# Designing a minibinder against a Clan AA aspartic protease

The target is a Clan AA aspartic protease from Sphingobacteriaceae.

Target sequence: MEEFIIPLQLINLQGDGFHLLVEVFVYGQSFNLVLDTGASKTSLDKDTITLLLEGEDTIQHLPDQHAVGLGTTTMERYIAVLPEFKIGDLGITAYEVPVFDLSTIKYAYEQLNLPSVIGVLGGDILVEYQAVIDYKSLIMRLCK

Starting binder sequence: GLYEYGEVDELLVIIFKKDKDGKPYIKIVLHIIAERDEDGELDYFNFSISMHTEKSPEEIKKEIIEFYKKRFPNFDEKDIKFEYEN

Predicted complex (target, then binder):
């Protein structure tokens, strides 16, 4: 079992609480995600990922079953498959991640002059890698 | 490439509030609930943030509506819920 100690950045929301930011790397570029234990899965901003992966055949259509017996509803979602996704030294290859329009989050951070973010780090990563969030030391421990 | 996802409930709520000292601030809440994936699990995402502002509720509504109209040609202003807390 390999242990990874990830520094967290505490963001003061000026009297209305705090957020934690986690630095991640996609194609060697650094980005910030909001650490969000209330999110079921990590999610990234679609426009950001699309531009990053331009010229790559990496945003894929998931094969979906049609909803039978409920009319003609087709259940599809956008995903990206990142060849490499890193949190500190923890690397994940071929990481499948849902992408959404997260422009509202980016707007809010911009209005507060905070570091830019491209999404949230959620339960898929936190559970898989047995996250321990330490508010005293401002670190997150992940285990692989 | 990209493909369109199925039914997704996106709810953006802007709440106009005052702090304990009577200073105005807003809370932005974004809920995204995607329909079930191939394993029957719901994908969901929920984000909220608050910020103090010198801008009036009318100014904030106008800015947010204009921001979304530029991004989504089919945007309907009633897709955003504006609330006031006393």
């Amino acid at each position: 079992m390999e242990e990874f100690i990830i520094p967290l950045q505490l963001i003061n929301l000026q009297g209305d609480g705090f957020h934690l930011l986690v630095e991640v790397f996609v194609y060697g570029q650094s980005f910030n995600l909001v650490l969000d234990t209330g999110a079921s899965k990590t999610s990234l901003d679609k426009d950001t990922i699309t531009l990053l992966l331009e010229g790559e055949d990496t945003i894929q259509h998931l094969p979906d079953q049609h909803a039978v017996g409920l009319g003609t509803t087709t259940m599809e979602r956008y995903i990206a498959v990142l060849p490499e996704f890193k949190i500190g030294d923890l690397g994940i290859t071929a990481y499948e991640v849902p992408v959404f329009d997260l422009s509202t989050i980016k707007y809010a951070y911009e209005q507060l002059n905070l570091p830019s973010v491209i999404g949230v780090l959620g339960g898929d990563i936190l559970v898989e890698y047995q996250a321990v969030i330490d508010y005293k030391s401002l670190i997150m421990r992940l285990c692989k | 490439g990209l493909y369109e996802y199925g039914e997704v409930d996106e709810l953006l709520v802007i709440i106009f509030k005052k702090d304990k000292d009577g200073k105005p601030y807003i809370k932005i809440v974004l809920h995204i609930i995607a329909e079930r994936d191939e394993d029957g699990e719901l994908d969901y995402f929920n984000f909220s943030i608050s910020m103090h502002t010198e801008k009036s509720p009318e100014e904030i509504k106008k800015e947010i509506i204009e921001f979304y109209k530029k991004r989504f040609p089919n945007f309907d202003e009633k897709d955003i819920k504006f609330e006031y807390e006393n």

Every structure and binding effect described here is computed, and none has been measured.

1. Mutating binder Tyr3 to Leu is predicted to leave binding about the same, so the starting design remains the incumbent, the best so far. In the first strand, tyrosine only grazes target Glu76 and Arg77, and leucine finds no steady partner. There is apparently little contact to lose.

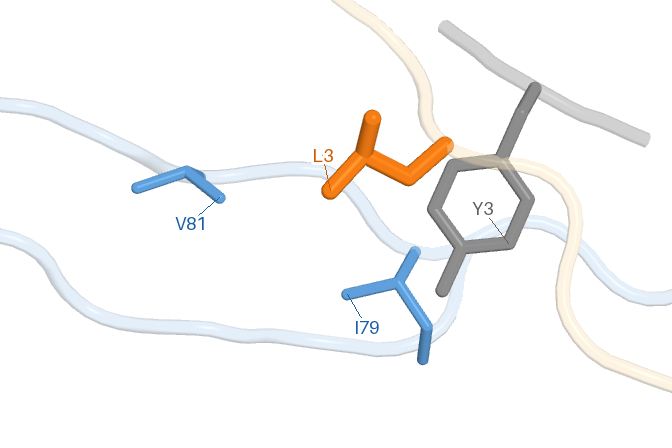
Tyr3 to Leu near target Ile79 and Val81, with the old binder overlaid on the new pose, the old side chain gray, the new one orange and target residues blue. Each close-up shows one of several predicted models, with close polar atoms joined by dashes; some don't hold up in repeat predictions, and the text doesn't count them.

2. Together, Leu30 to Ala and Ile32 to Val are predicted to diminish binding, and both are dropped. The original second-strand residues rest against target Ile105 and Phe100, respectively, whereas the variant cannot be placed reliably. Shortening both probably weakens hydrophobic packing, though their separate effects are unknown.

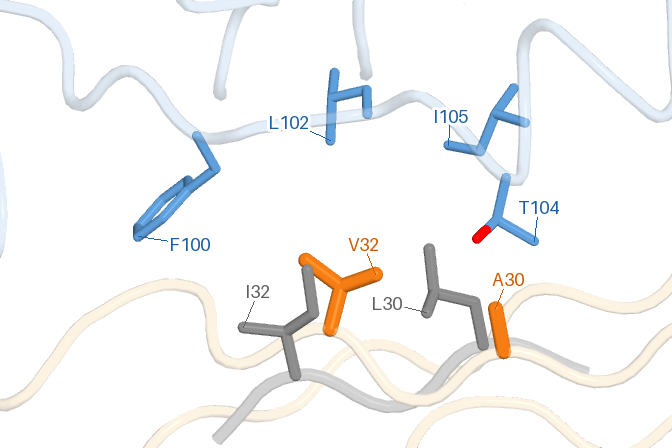
Leu30 to Ala and Ile32 to Val, with target Phe100, Leu102, Thr104 and Ile105.

3. Phe67 to Leu is predicted to boost binding, and this variant becomes the incumbent. Both helix side chains touch target Ser103. Elsewhere, binder Gly1 and Tyr3 gain backbone hydrogen bonds with target Val81 and Ile79, while binder Tyr68 loses its hydrogen bond to target Thr104. The smaller leucine may let the binder settle so that its first strand pairs more fully.

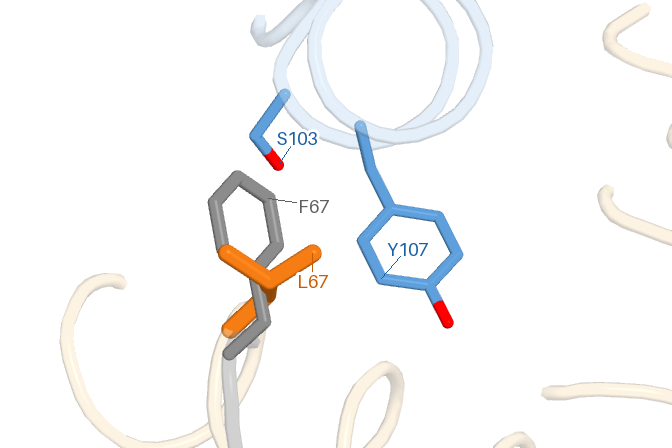
Phe67 to Leu beside target Ser103 and Tyr107, with the old binder overlaid on the new pose.

4. Predicted binding hardly moves with His52 to Tyr, which is not kept. Either ring at this third-strand position merely brushes target Gln14, so the larger one seems to have little to work with.

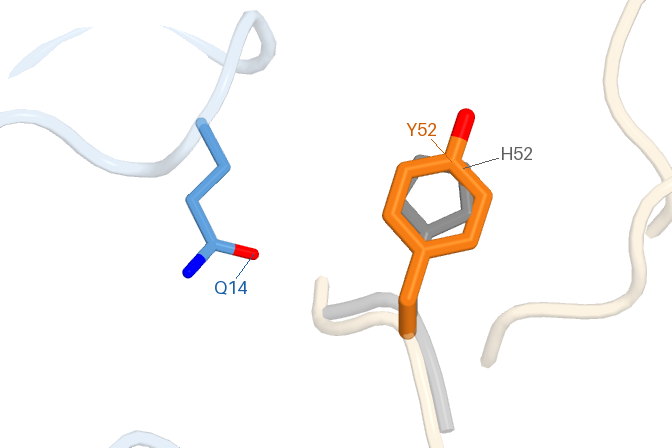
His52 to Tyr, with target Gln14.

5. Ile32 to Met makes no appreciable difference to predicted binding, and the incumbent stands. Methionine preserves the contact with target Phe100, suggesting that this site accepts a flexible hydrophobic chain as readily as a branched one.

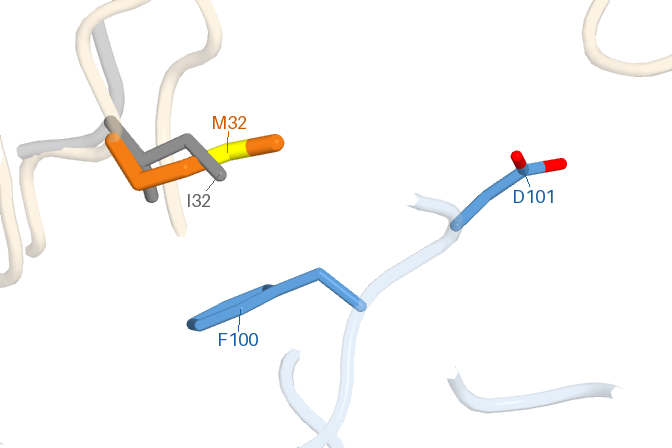
Ile32 to Met near target Phe100 and Asp101.

6. The variant combining Glu63 to Ile and Asn74 to Ala is predicted to diminish binding and is set aside. On the helix, isoleucine still touches target Tyr107 but cannot make glutamate's hydrogen bond to it. Binder loop position 74 has no steady target contact either way. The lost bond is a plausible cause, but neither mutation is tested alone.

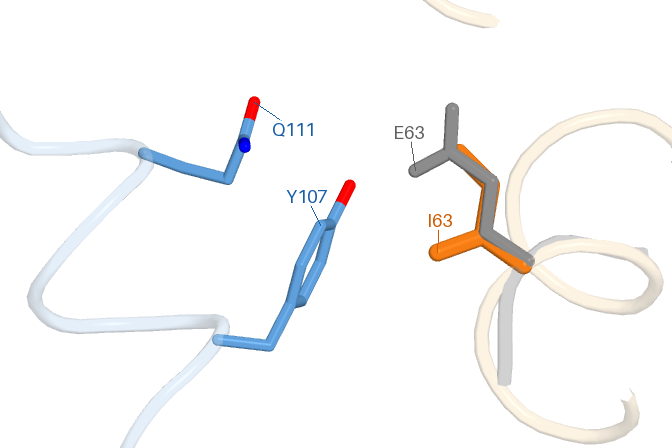
Glu63 to Ile, with target Tyr107 and Gln111.

7. With Gly6 to Ala, predicted binding stays level, so glycine remains. The backbone hydrogen bond with target Arg77 survives, and alanine adds packing against that residue. However, binder Gly1 and Leu2 lose contacts at the strand's tip, which may cancel the gain.

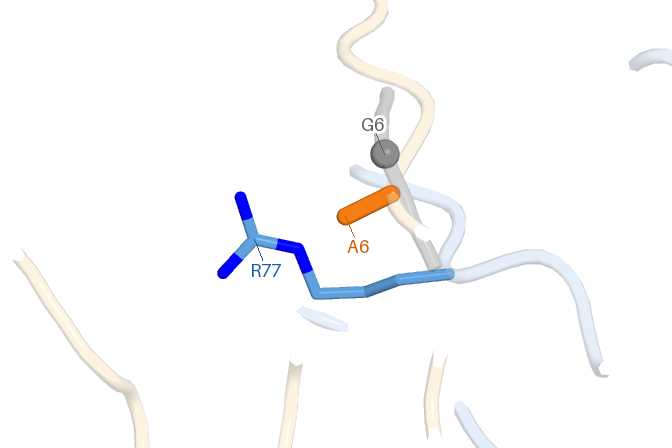
Gly6 to Ala beside target Arg77.

8. Phe72 to Trp is predicted to have little effect on binding and is not adopted. Both rings reach from a binder loop to target Met75 and Asp101, so the extra bulk brings this position no new partner.

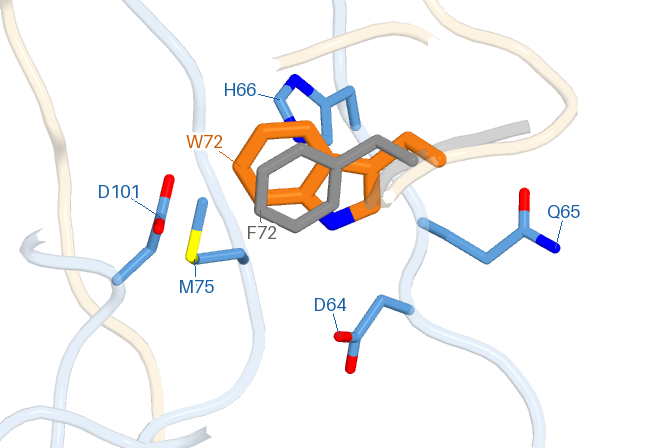
Phe72 to Trp among target Asp64, Gln65, His66, Met75 and Asp101.

9. Changing Arg71 to Thr leaves predicted binding much as it was, and the incumbent holds. Arginine on the helix forms salt bridges with target Asp47 and Asp101, whereas threonine simply touches Asp101. The bridges may be worth little overall, as often happens when charged groups must shed water to pair.

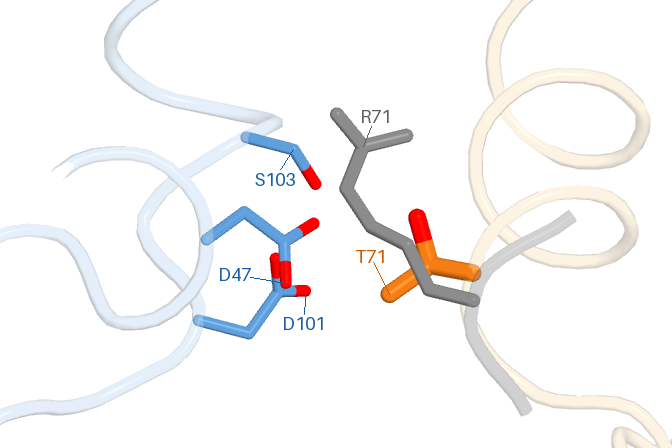
Arg71 to Thr, with target Asp47, Asp101 and Ser103.

10. Leu67 to Trp is predicted to diminish binding, so leucine stays. Tryptophan retains the contact with target Ser103 and also reaches Tyr107, but binder Glu63 loses its packing against that tyrosine, and binder Leu2 and Glu4 lose theirs against target Tyr78. As with phenylalanine, a bulky ring may shift how the binder sits.

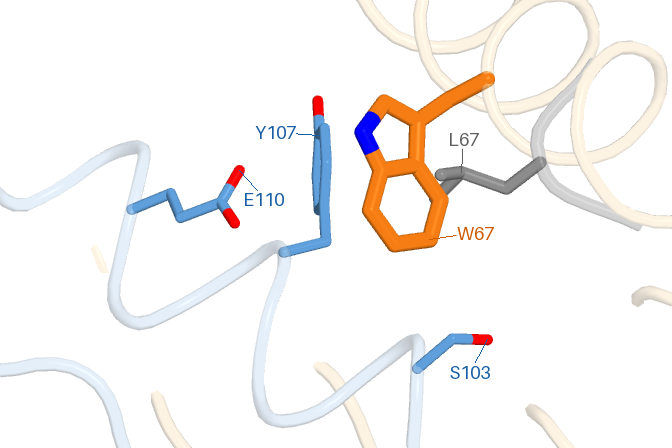
Leu67 to Trp near target Ser103, Tyr107 and Glu110.

11. The mutation Ile60 to Leu is predicted to diminish binding and is discarded. Both helix residues only skim target Tyr107. Binder Ser50 loses a hydrogen bond to target Asp16, but the contacts offer no clear explanation.

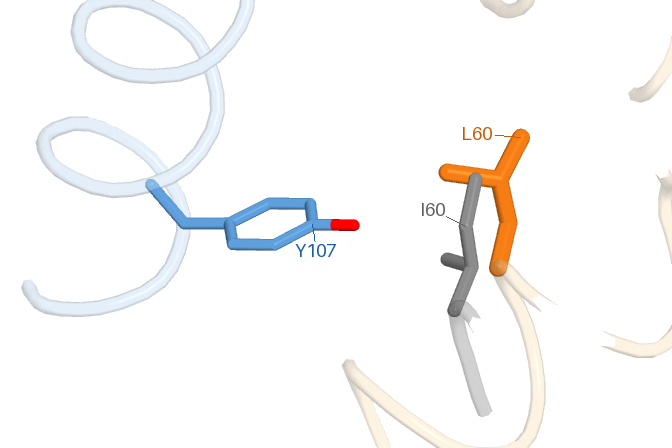
Ile60 to Leu, with target Tyr107.

12. Little change in binding is predicted for Tyr68 to Gln, and tyrosine is retained. Its ring lies against target Thr104, which glutamine scarcely reaches. New contacts from binder Ile28 to target Tyr107 and from binder Phe47 to target Tyr109 may compensate.

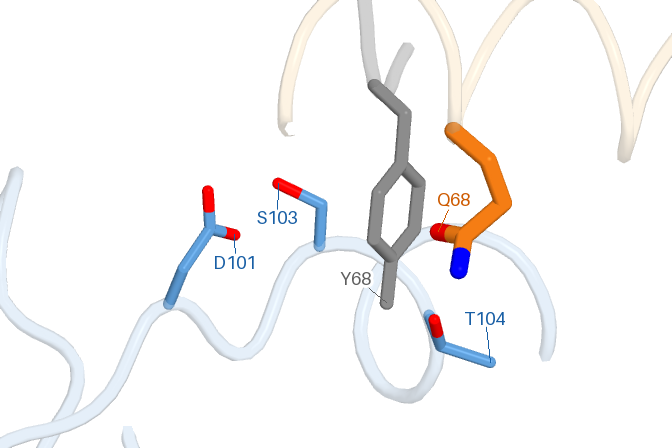
Tyr68 to Gln beside target Asp101, Ser103 and Thr104.

13. Pairing Val8 to Glu with Ile64 to Asn is predicted to diminish binding, and neither is kept. In the incumbent, first-strand Val8 nestles among target Met75, Arg77 and Phe100, while Ile64 on the helix meets target Tyr107. The variant has no dependable modelled placement. Burying polar groups at these sites is probably costly, though the blame cannot be divided.

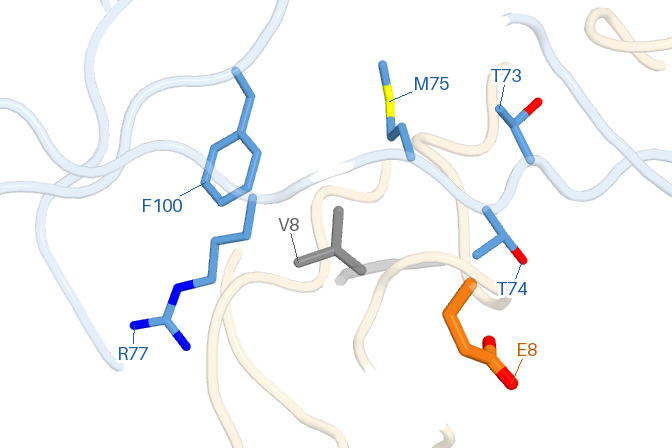
Val8 to Glu, overlaid on the earlier design's pose, with target Thr73, Thr74, Met75, Arg77 and Phe100.

14. Gly1 to Met is predicted to be roughly neutral for binding, leaving the incumbent in place. Glycine's backbone hydrogen bond with target Val81 gives way to a glancing touch, suggesting that this terminal bond is dispensable by itself.

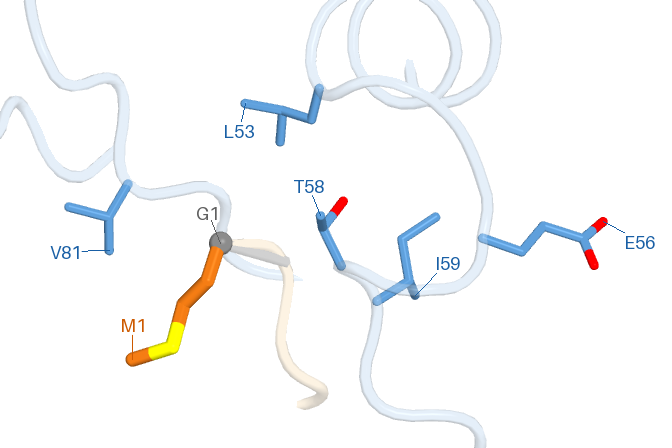
Gly1 to Met near target Leu53, Glu56, Thr58, Ile59 and Val81.

15. Changing Met51 to Phe is predicted to boost binding, giving a new incumbent. From the third strand, methionine touches target Tyr107, Ala108, Gln111 and Leu112, and phenylalanine keeps all but Tyr107. With no new partners, the benefit may come from fit: a rigid ring can cover this largely nonpolar helical surface while giving up less flexibility.

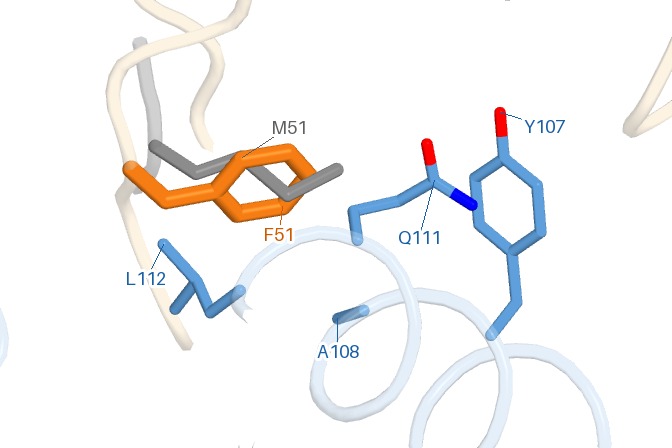
Met51 to Phe, with target Tyr107, Ala108, Gln111 and Leu112.

16. Tyr25 to Lys and Tyr44 to Gly are jointly predicted to boost binding, and both enter the incumbent. In the second strand, lysine turns a faint contact with target Asp16 into a salt bridge. In the third, glycine lacks tyrosine's backbone hydrogen bond with target Ser40 and only grazes target Phe100. The charge pair is an appealing explanation, but no variant isolates it.

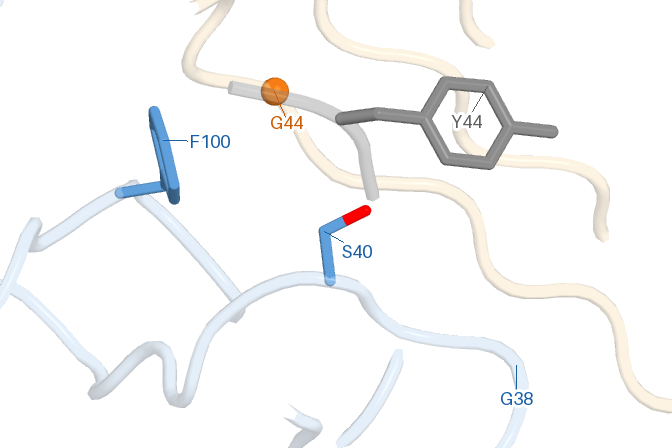
Tyr44 to Gly near target Gly38, Ser40 and Phe100.

17. Leu67 to His is predicted to diminish binding sharply and is rejected. Leucine sits against target Ser103 and Thr104. Histidine keeps the Ser103 contact and adds a hydrogen bond there, but loses Thr104, while binder Phe45 parts from target Val120. Taken with phenylalanine and tryptophan, this suggests that the site prefers a compact aliphatic chain to a ring, even one offering a hydrogen bond.

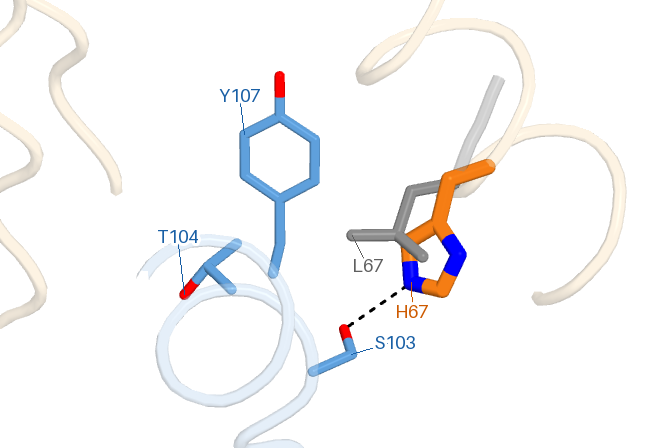
Leu67 to His, with target Ser103, Thr104 and Tyr107.

The best design overall is variant 16, which carries Tyr25 to Lys, Tyr44 to Gly, Met51 to Phe and Phe67 to Leu. It is predicted to bind far better than the starting design, and its interface is modelled with confidence.

Final binder sequence: GLYEYGEVDELLVIIFKKDKDGKPKIKIVLHIIAERDEDGELDGFNFSISFHTEKSPEEIKKEIIELYKKRFPNFDEKDIKFEYEN

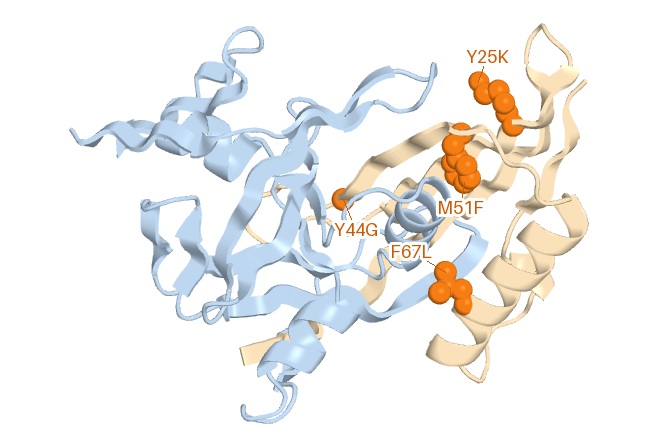
The whole final complex, with the target pale blue, the binder pale orange and side chains that differ from the start as orange spheres.

For this target, the predictions favor a binder whose first strand pairs, backbone to backbone, with target Thr73, Met75, Arg77, Ile79 and Val81. Such bonds depend little on side chains, and the mutations tried at binder positions 1, 3 and 6 are tolerated.

Beside that strand, the predictions favor hydrophobic coverage. Binder Val8 meets target Met75, and binder Leu30, Ile32, Phe45 and Phe47 together cover target Phe100, Ile105 and Val120. Binder Ile49, Phe51 and Ile64 line the target helix around Tyr107 and Ala108. Binder positions 45, 47 and 49 are never mutated, so their roles rest on the modelled structure alone.

The clearest side-chain preferences on the binder are phenylalanine over methionine at 51 and leucine at 67. Less certainly, because the evidence comes from paired mutations, the predictions favor a hydrogen-bonding glutamate at 63 for target Tyr107, and a lysine at 25 facing target Asp16 together with glycine at 44. The salt bridges of binder Arg71 appear optional. The predictions argue against rings at binder position 67, leucine at 60, shrinking 30 and 32 together, and making 8 and 64 polar together.